A minibinder against the ferrous iron-binding region of Methanohalobium desulfoferrodoxin

The surface that the binder covers on the ferrous iron-binding region of Methanohalobium desulfoferrodoxin spans several strands, their neighbouring loops and the C-terminal end of the chain. It mixes aromatic and aliphatic side chains with charged ones. The binder, a helical protein of 91 residues, meets it mainly through helices 4 and 5, with additions from helices 2 and 3.

Target sequence: MVHEGYKLKINRPKDLSNLTEDEKEHLPLIKAPDEVVEGNEFEVTVNVGHKPHPMKEEHYIEWIQLYFNGELVEEKTFTPNDEKAEAKFKVYAKEDIIAAYQFENCYIHGYNVCGECDGKVVATSLTALGYCNTHGLWEETRGIEVVSKDVGEGRVCTWTHRF

Starting binder sequence: RRFDFRRFYRRGLTIREFVEEFVREVFRYIGGDEDELAEFLEALAEMDDEQLMNIKQHIFRRARRRMPKSDERELLRLFQELEKQYYAANQ

A model of the two together, with the target as the first chain:
């Protein structure tokens, strides 16, 4: 059974450059590649938190969820007998994430809207939710880029607009 | 300089509304030309939701280089909500 984590109040650190000790124990840490090629699996490791969280009957991390590009990948559950709240996920970079839309009109007022030229890379996200039975739900989000397997194969946009 | 998130929090924005506000704020954030912004907003008016999501991607990839990690993280969270809205409406 998968928990409806987004229906809970999410705790977030006040200042990411200056975490309190409590925040260090609860803020998920997401280890993943900065970019992945579409059509491949890649590994994501999530620890709760940046500093080890207790794993005791009265105080432990009950579960970790990973979301990739806004979709739930998997939920991993823990017991107080687990040594640490660490989860490894195999994530598939679905080919449809790349905006490979071949619009009849790729440009509107000189702006490229089809993604063919600059859209061979999609900047998307990994989000981890970690639930502590005492201190609630904590969330971390980081960026990740999905790259087309065709990027280096000589596809060239004839025009790049001004951004 | 810091990205101003206030307009993104207080209402159920449509995809068009979100992307238009995002473009306006990026132009403010980078000190962009007002005439270029006006032309860009006219172009957005002709786009459908899929094209708006693509434009958001292009603009975000360039803007993220100029912002602190905390602003980037918050934008990514806002984009997740926008993407859920997009996929629900287009499935």
């Amino acid at each position: 059974m998968v928990h409806e984590g987004y229906k809970l109040k999410i705790n977030r650190p006040k200042d990411l450059s200056n975490l309190t000790e409590d925040e260090k124990e609860h803020l998920p840490l997401i280890k993943a590649p900065d970019e992945v090629v579409e059509g491949n699996e890649f590994e994501v490791t999530v620890n709760v938190g940046h500093k080890p969280h207790p794993m005791k009957e009265e105080h432990y991390i009950e579960w970790i969820q990973l979301y990739f590009n806004g979709e739930l990948v998997e939920e991993k559950t823990f017991t107080p007998n687990d040594e640490k709240a660490e989860a490894k996920f195999k994530v598939y970079a679905k080919e449809d994430i790349i905006a490979a839309y071949q619009f009849e009109n790729c440009y509107i007022h000189g702006y490229n809207v089809c993604g063919e030229c600059d859209g061979k890379v999609v900047a998307t996200s990994l989000t981890a939710l970690g639930y502590c039975n005492t201190h609630g739900l904590w969330e971390e989000t980081r960026g990740i880029e999905v790259v087309s397997k065709d990027v280096g194969e000589g596809r060239v946009c004839t025009w790049t607009h001004r951004f | 300089r810091r990205f101003d998130f206030r307009r993104f929090y207080r209402r159920g924005l449509t995809i068009r509304e979100f992307v238009e506000e995002f473009v306006r704020e990026v132009f403010r954030y980078i000190g962009g030309d007002e005439d270029e912004l006006a032309e860009f907003l006219e172009a957005l008016a002709e786009m459908d939701d899929e094209q708006l999501m693509n434009i958001k991607q292009h603009i975000f990839r360039r803007a993220r280089r100029r912002m602190p990690k905390s602003d980037e993280r918050e934008l990514l969270r806002l984009f997740q909500e926008l993407e859920k809205q997009y996929y629900a409406a287009n499935q």

All structures and outcomes here are computed predictions, not laboratory measurements. Each step makes one or two swaps in the parent sequence, meaning the best binder so far, and is judged against it.

The first step examines tyrosine in place of Glu36, in helix 3. Predicted binding is greatly diminished, and the swap is dropped. Glu36 lies against target Arg162 and forms a salt bridge with it, whereas the variant cannot be placed reliably on the target. Its contacts are therefore unknown, but a bulky, neutral ring cannot supply the charge pairing, which is a likely cause of the loss.

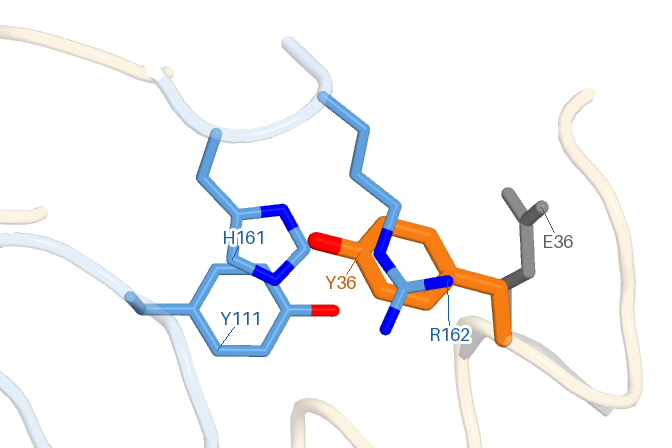
Tyrosine in place of Glu36, overlaid on the parent pose near target Tyr111, His161 and Arg162, with the old side chain gray, the new one orange and target residues blue. Dashes in these pictures mark polar contacts in a single prediction; some don't hold up in repeat predictions, and the text doesn't count them.

With arginine in place of Tyr87, in helix 5, predicted affinity turns out much higher. The tyrosine only grazes target Asn69, while the arginine forms a salt bridge with target Glu71. A long, positive side chain appears to suit a position within reach of this acid. Elsewhere, binder His58 gains contact with target Phe103, and binder Glu46 loses a hydrogen bond to target His109. This variant becomes the parent sequence.

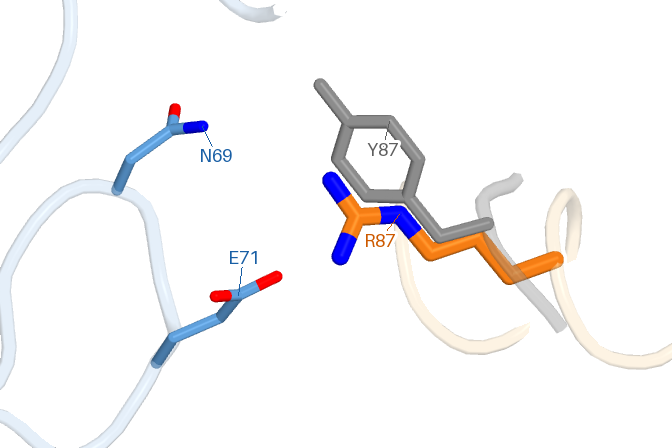
Arginine in place of Tyr87, with target Asn69 and Glu71.

Applied to the new parent sequence, valine in place of Ile55 favors binding in the prediction. The isoleucine, in helix 4, rests on target Phe103, and the valine rests on target Ile108 instead. Binder Arg73 also gains a hydrogen bond to the backbone of target Thr141. Valine is similarly branched and hydrophobic but one carbon smaller, which may let the helix sit more comfortably against this target loop. The swap is carried forward.

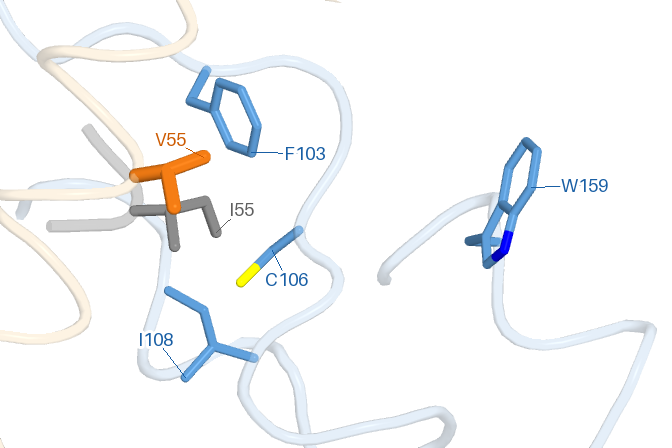
Valine in place of Ile55, with target Phe103, Cys106, Ile108 and Trp159.

The outcome of leucine in place of Met53, in helix 4, is a loss of predicted binding. Both side chains make only marginal contact with target Tyr101, so the contacts do not explain the difference. Methionine stays.

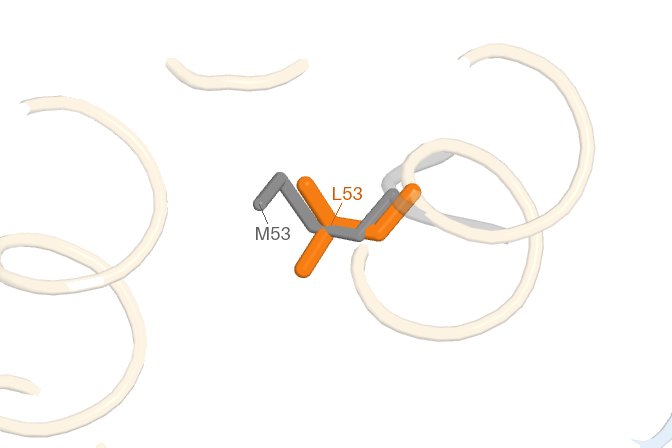
Leucine in place of Met53, with no target residue near enough to be drawn.

The variant with arginine in place of Gln57, also in helix 4, shows sharply reduced binding in the model. Gln57 fits against target Tyr101, Val122 and Ala123. Arginine keeps the Val122 contact, hydrogen bonds to target Asn69 and has a backbone-to-backbone bond with Ala123, but the binder shifts position. Although binder Arg61 gains a salt bridge to target Glu145, binder Asn54, Arg73 and Arg77 lose interactions with target Phe103, Thr141 and Glu139, respectively. The larger, charged residue seems to fit only at the expense of the wider interface, and it is not kept.

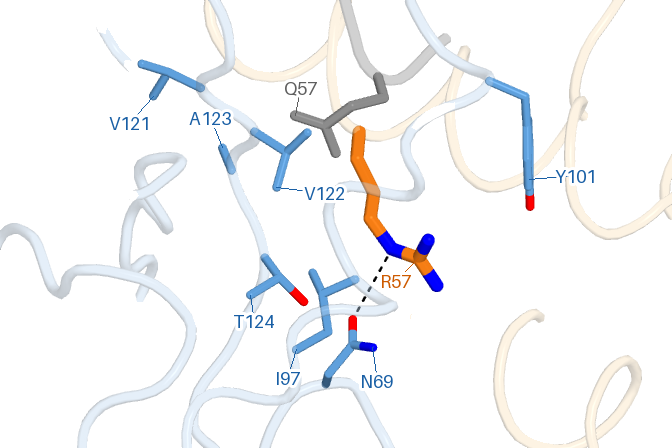
Arginine in place of Gln57, with target residues including Asn69, Tyr101, Val122 and Ala123.

The next step examines glutamine in place of Glu72, in helix 5. Computed binding is greatly diminished, so glutamate remains. Glu72 only brushes target Gly143, and glutamine has no lasting target contact. Other binder residues even gain packing, including Phe40 against target Tyr111. The lost negative charge may matter, but the contacts do not account for so large an effect.

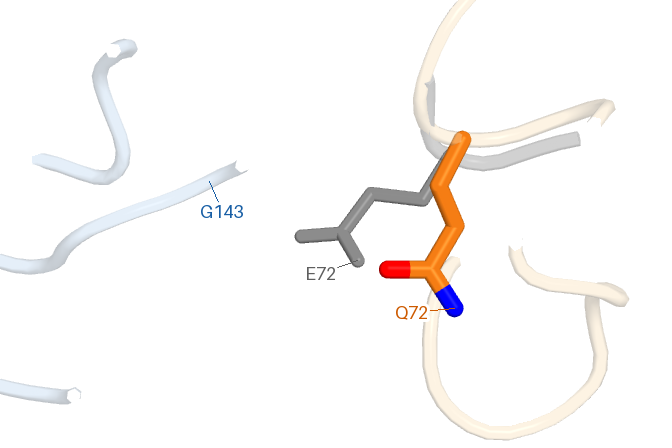
Glutamine in place of Glu72, with target Gly143.

With asparagine in place of Arg62, in helix 4, predicted affinity is essentially unchanged. In this parent the arginine just reaches target Glu116, and the shorter asparagine finds no steady partner, while binder Ala43 gains contact with target Ile108. Giving up so faint an interaction apparently costs little. The parent sequence stands.

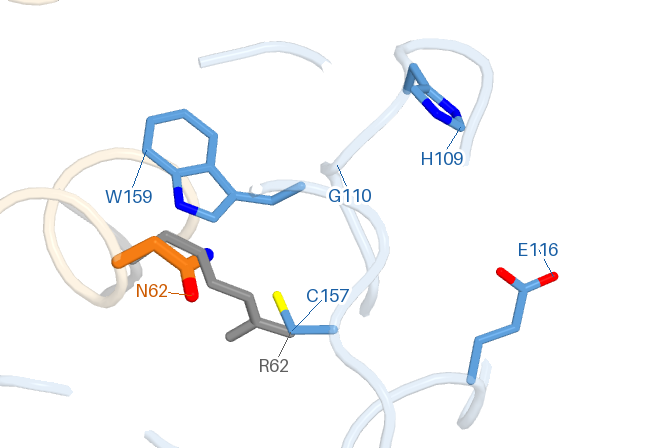
Asparagine in place of Arg62, with target His109, Gly110, Glu116, Cys157 and Trp159.

Applied to the parent sequence, leucine in place of Met47 is predicted to be roughly neutral for binding. From the loop between helices 3 and 4, methionine leans on target Tyr107, whereas leucine leans on the adjacent Ile108. Binder Phe40 also picks up target Tyr111. One hydrophobic contact seems to substitute for another, and the swap is not adopted.

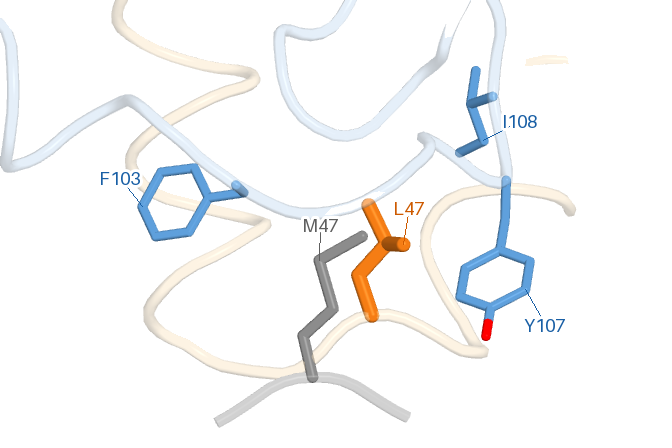
Leucine in place of Met47, with target Phe103, Tyr107 and Ile108.

The outcome of threonine in place of Glu83, in helix 5, is a large loss of modelled binding. Glu83 touches target Tyr101 only lightly, yet the variant has no dependable bound arrangement. That light contact hardly explains the result. Threonine is shorter, uncharged and less favorable in a helix, and any of these could contribute. Glutamate is retained.

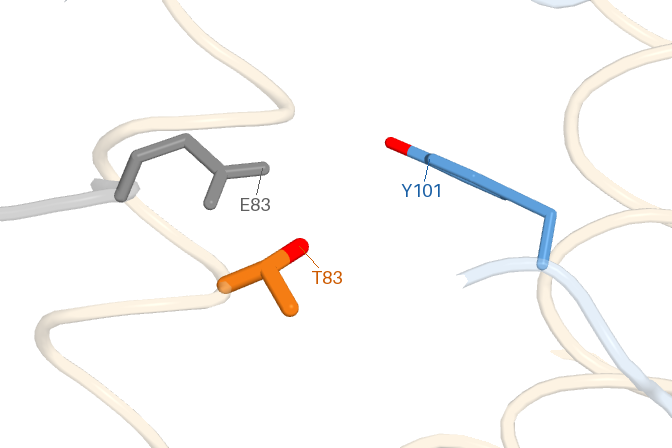
Threonine in place of Glu83, overlaid on the parent pose beside target Tyr101.

The variant with tyrosine in place of Arg2 and tryptophan in place of Tyr86 shows improved predicted binding. Position 2, in the binder's N-terminal loop, has no persistent target contact with either residue. Tyr86 in helix 5 has none either, but tryptophan there lies against target Tyr101. Further contacts form around that tyrosine: binder Met53 packs against it, Lys56 hydrogen bonds to it, and Asn54 bonds to its backbone. The larger indole ring is plausibly responsible, though neither swap is tested alone. Both enter the parent sequence.

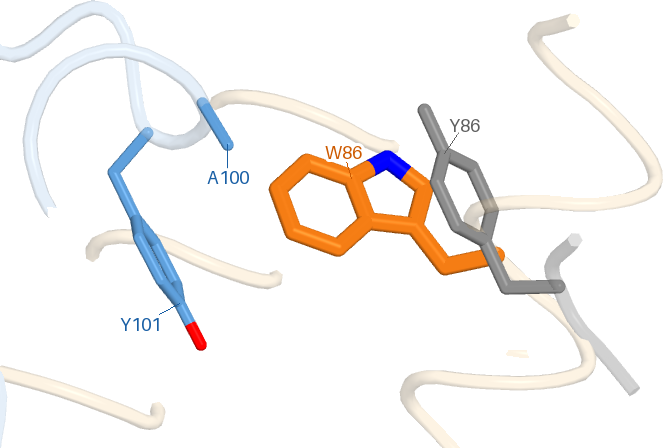
Tryptophan in place of Tyr86, with target Ala100 and Tyr101.

Here lysine in place of Glu50, in helix 4, is examined together with glutamine in place of Glu83. Predicted binding is diminished, and neither is kept. Glu50 touches and hydrogen bonds to target Gln102; lysine lies along target Tyr101 and Gln102 without that bond. Glu83, which in this parent hydrogen bonds to Tyr101, gives way to a glutamine that only skims target Asn69. Binder Lys56 also loses its bond to Tyr101. These lost bonds may outweigh the packing gained elsewhere, but this step cannot divide the effect between the swaps.

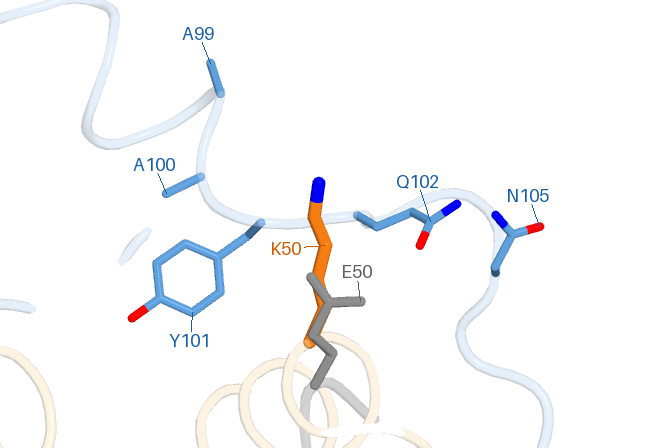
Lysine in place of Glu50, with target Ala99, Ala100, Tyr101, Gln102 and Asn105.

With glutamine in place of Glu83 as the only swap, computed affinity turns out much lower. The residue's hydrogen bond moves from target Tyr101 to target Asn69, and binder Met53, Asn54 and Lys56 all lose their interactions with Tyr101. Glutamine is close to glutamate in size, so this result and the threonine result together suggest that the carboxylate itself matters. The milder loss in the preceding step hints that Lys50 partly compensates there. Glu83 stays.

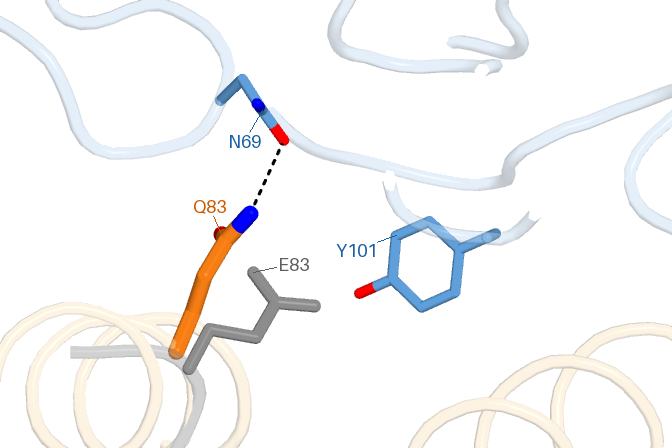
Glutamine in place of Glu83, with target Asn69 and Tyr101.

Applied together, aspartate in place of Ala43 and serine in place of Asn54 are about neutral for predicted binding. In helix 3, Ala43 sits against target Tyr111, while aspartate meets target Ile108 and hydrogen bonds to the backbone of target His109. In helix 4, serine gives up the asparagine's bond to the target Tyr101 backbone and its packing with target Phe103, leaving only glancing contacts. Binder Glu39 also engages His109, so gains and losses may balance. The parent sequence is unchanged.

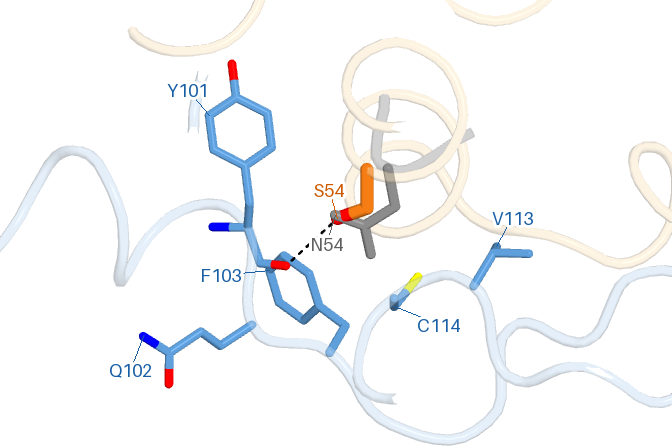
Serine in place of Asn54, with target Tyr101, Gln102, Phe103, Val113 and Cys114.

The outcome of glutamate in place of Phe40 and leucine in place of Phe60 is a large loss of predicted binding. In the parent, Phe40 in helix 3 contacts target Trp159, and Phe60 in helix 4 covers target Ala123. The variant yields no trustworthy placement. A charge beside the tryptophan, reduced bulk over the alanine or a disturbed binder core could each be responsible, and the two swaps cannot be separated. Both are discarded.

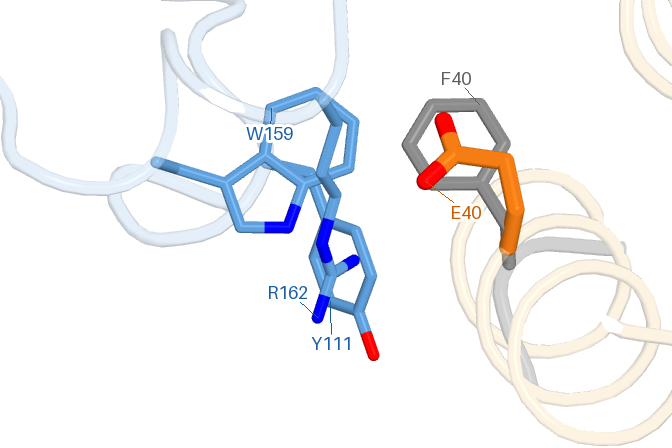
Glutamate in place of Phe40, overlaid on the parent pose near target Tyr111, Trp159 and Arg162.

The variant with serine in place of Asn54 and lysine in place of Arg66, both in helix 4, shows about the same modelled binding as the parent. Serine again loosens the contacts with target Tyr101 and Phe103. Lysine preserves the arginine's packing against target Phe163 and adds a hydrogen bond to its backbone. Serine thus seems tolerated, although its partner swap could be masking a cost each time. Neither swap is carried forward.

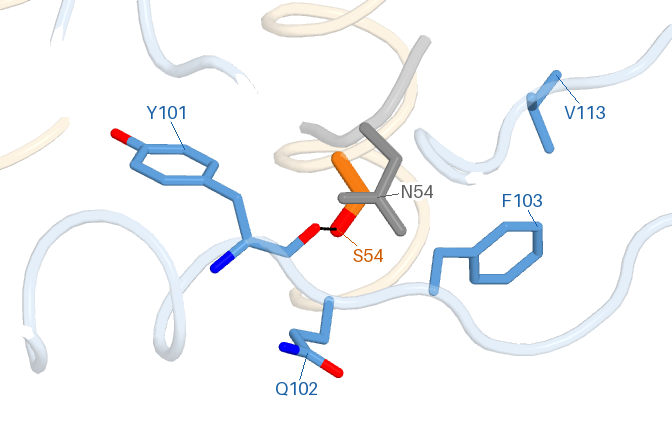
Serine in place of Asn54, with target Tyr101, Gln102, Phe103 and Val113.

This step examines glutamate in place of Arg6, in helix 1, along with leucine in place of Met53. Expected binding is greatly diminished, and the pair is set aside. Neither residue at binder position 6 holds a target contact. Met53 now packs against target Tyr101, which leucine scarcely reaches, and the hydrogen bonds from binder Asn54 and Lys56 to that tyrosine disappear. This agrees with the earlier loss for leucine alone, though the charge reversal at position 6 may add to it.

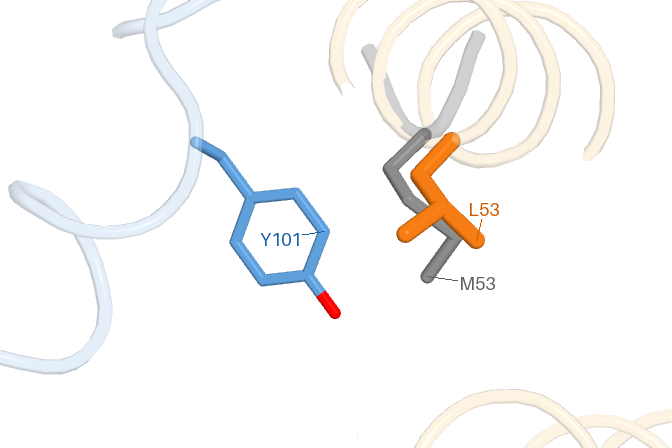
Leucine in place of Met53, with target Tyr101.

With glutamine in place of Asn54, predicted affinity turns out lower. The longer amide touches target Tyr101 and Phe103, but its hydrogen bond moves from the backbone of Tyr101 to that of target Gln102. Binder Met53 loses its packing with Tyr101, and binder His58 with Phe103. Since the smaller serine appears tolerated, the added length may be what unsettles these neighbours. Asparagine is retained.

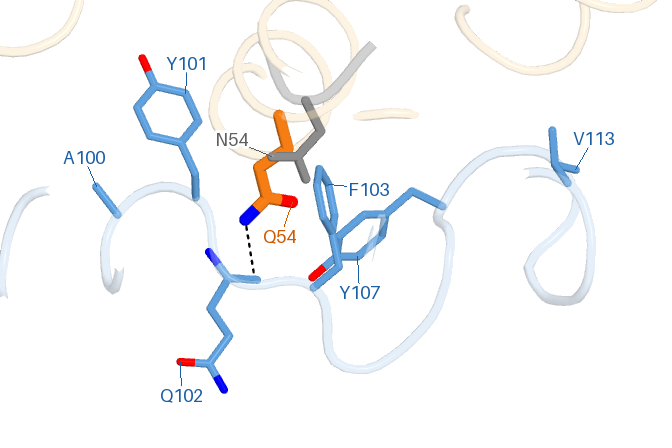
Glutamine in place of Asn54, with target residues including Tyr101, Gln102 and Phe103.

The best design overall carries tyrosine in place of Arg2, valine in place of Ile55, tryptophan in place of Tyr86 and arginine in place of Tyr87. Its predicted binding is far better than that of the starting design, and its interface is modelled with confidence.

Final binder sequence: RYFDFRRFYRRGLTIREFVEEFVREVFRYIGGDEDELAEFLEALAEMDDEQLMNVKQHIFRRARRRMPKSDERELLRLFQELEKQWRAANQ

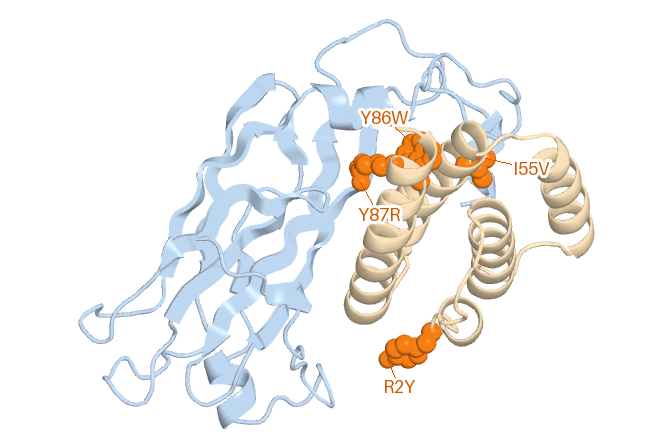
The whole final complex, with the target pale blue, the binder pale orange and the side chains that differ from the start as orange spheres.

The predictions favor a binder that surrounds target Tyr101 from helices 4 and 5. On the binder, this means methionine at 53, glutamine at 57 and glutamate at 83, supported by hydrogen bonds from Asn54 and Lys56. A large aromatic residue at 86 joins this group, although its benefit is seen only alongside Tyr2. The predictions also favor a compact hydrophobic residue at 55 and arginine at 87, whose salt bridge to target Glu71 appears on its introduction but is not among the final design's main contacts.

Toward the target's C-terminus, the favored binder keeps an acid at 36 for target Arg162 and nonpolar side chains at 26, 30 and 59 for target Phe163. Along the strands, binder Arg64, Arg73 and Arg77 pair with target Glu145, Glu140 and Glu139, while binder Leu76 supplies packing and Gln80 hydrogen bonds. Of these positions, only 36 is tested by a swap.

Binder positions 47 and 62 accept the alternatives tried, as do 43 and 66 in paired swaps. The predictions argue against removing the acids at 36, 72 or 83, lengthening the side chains at 54 or 57, placing leucine at 53, or replacing the phenylalanines at 40 and 60 together. They also caution against treating a faint contact as dispensable, or a new hydrogen bond as a gain when it displaces interactions nearby.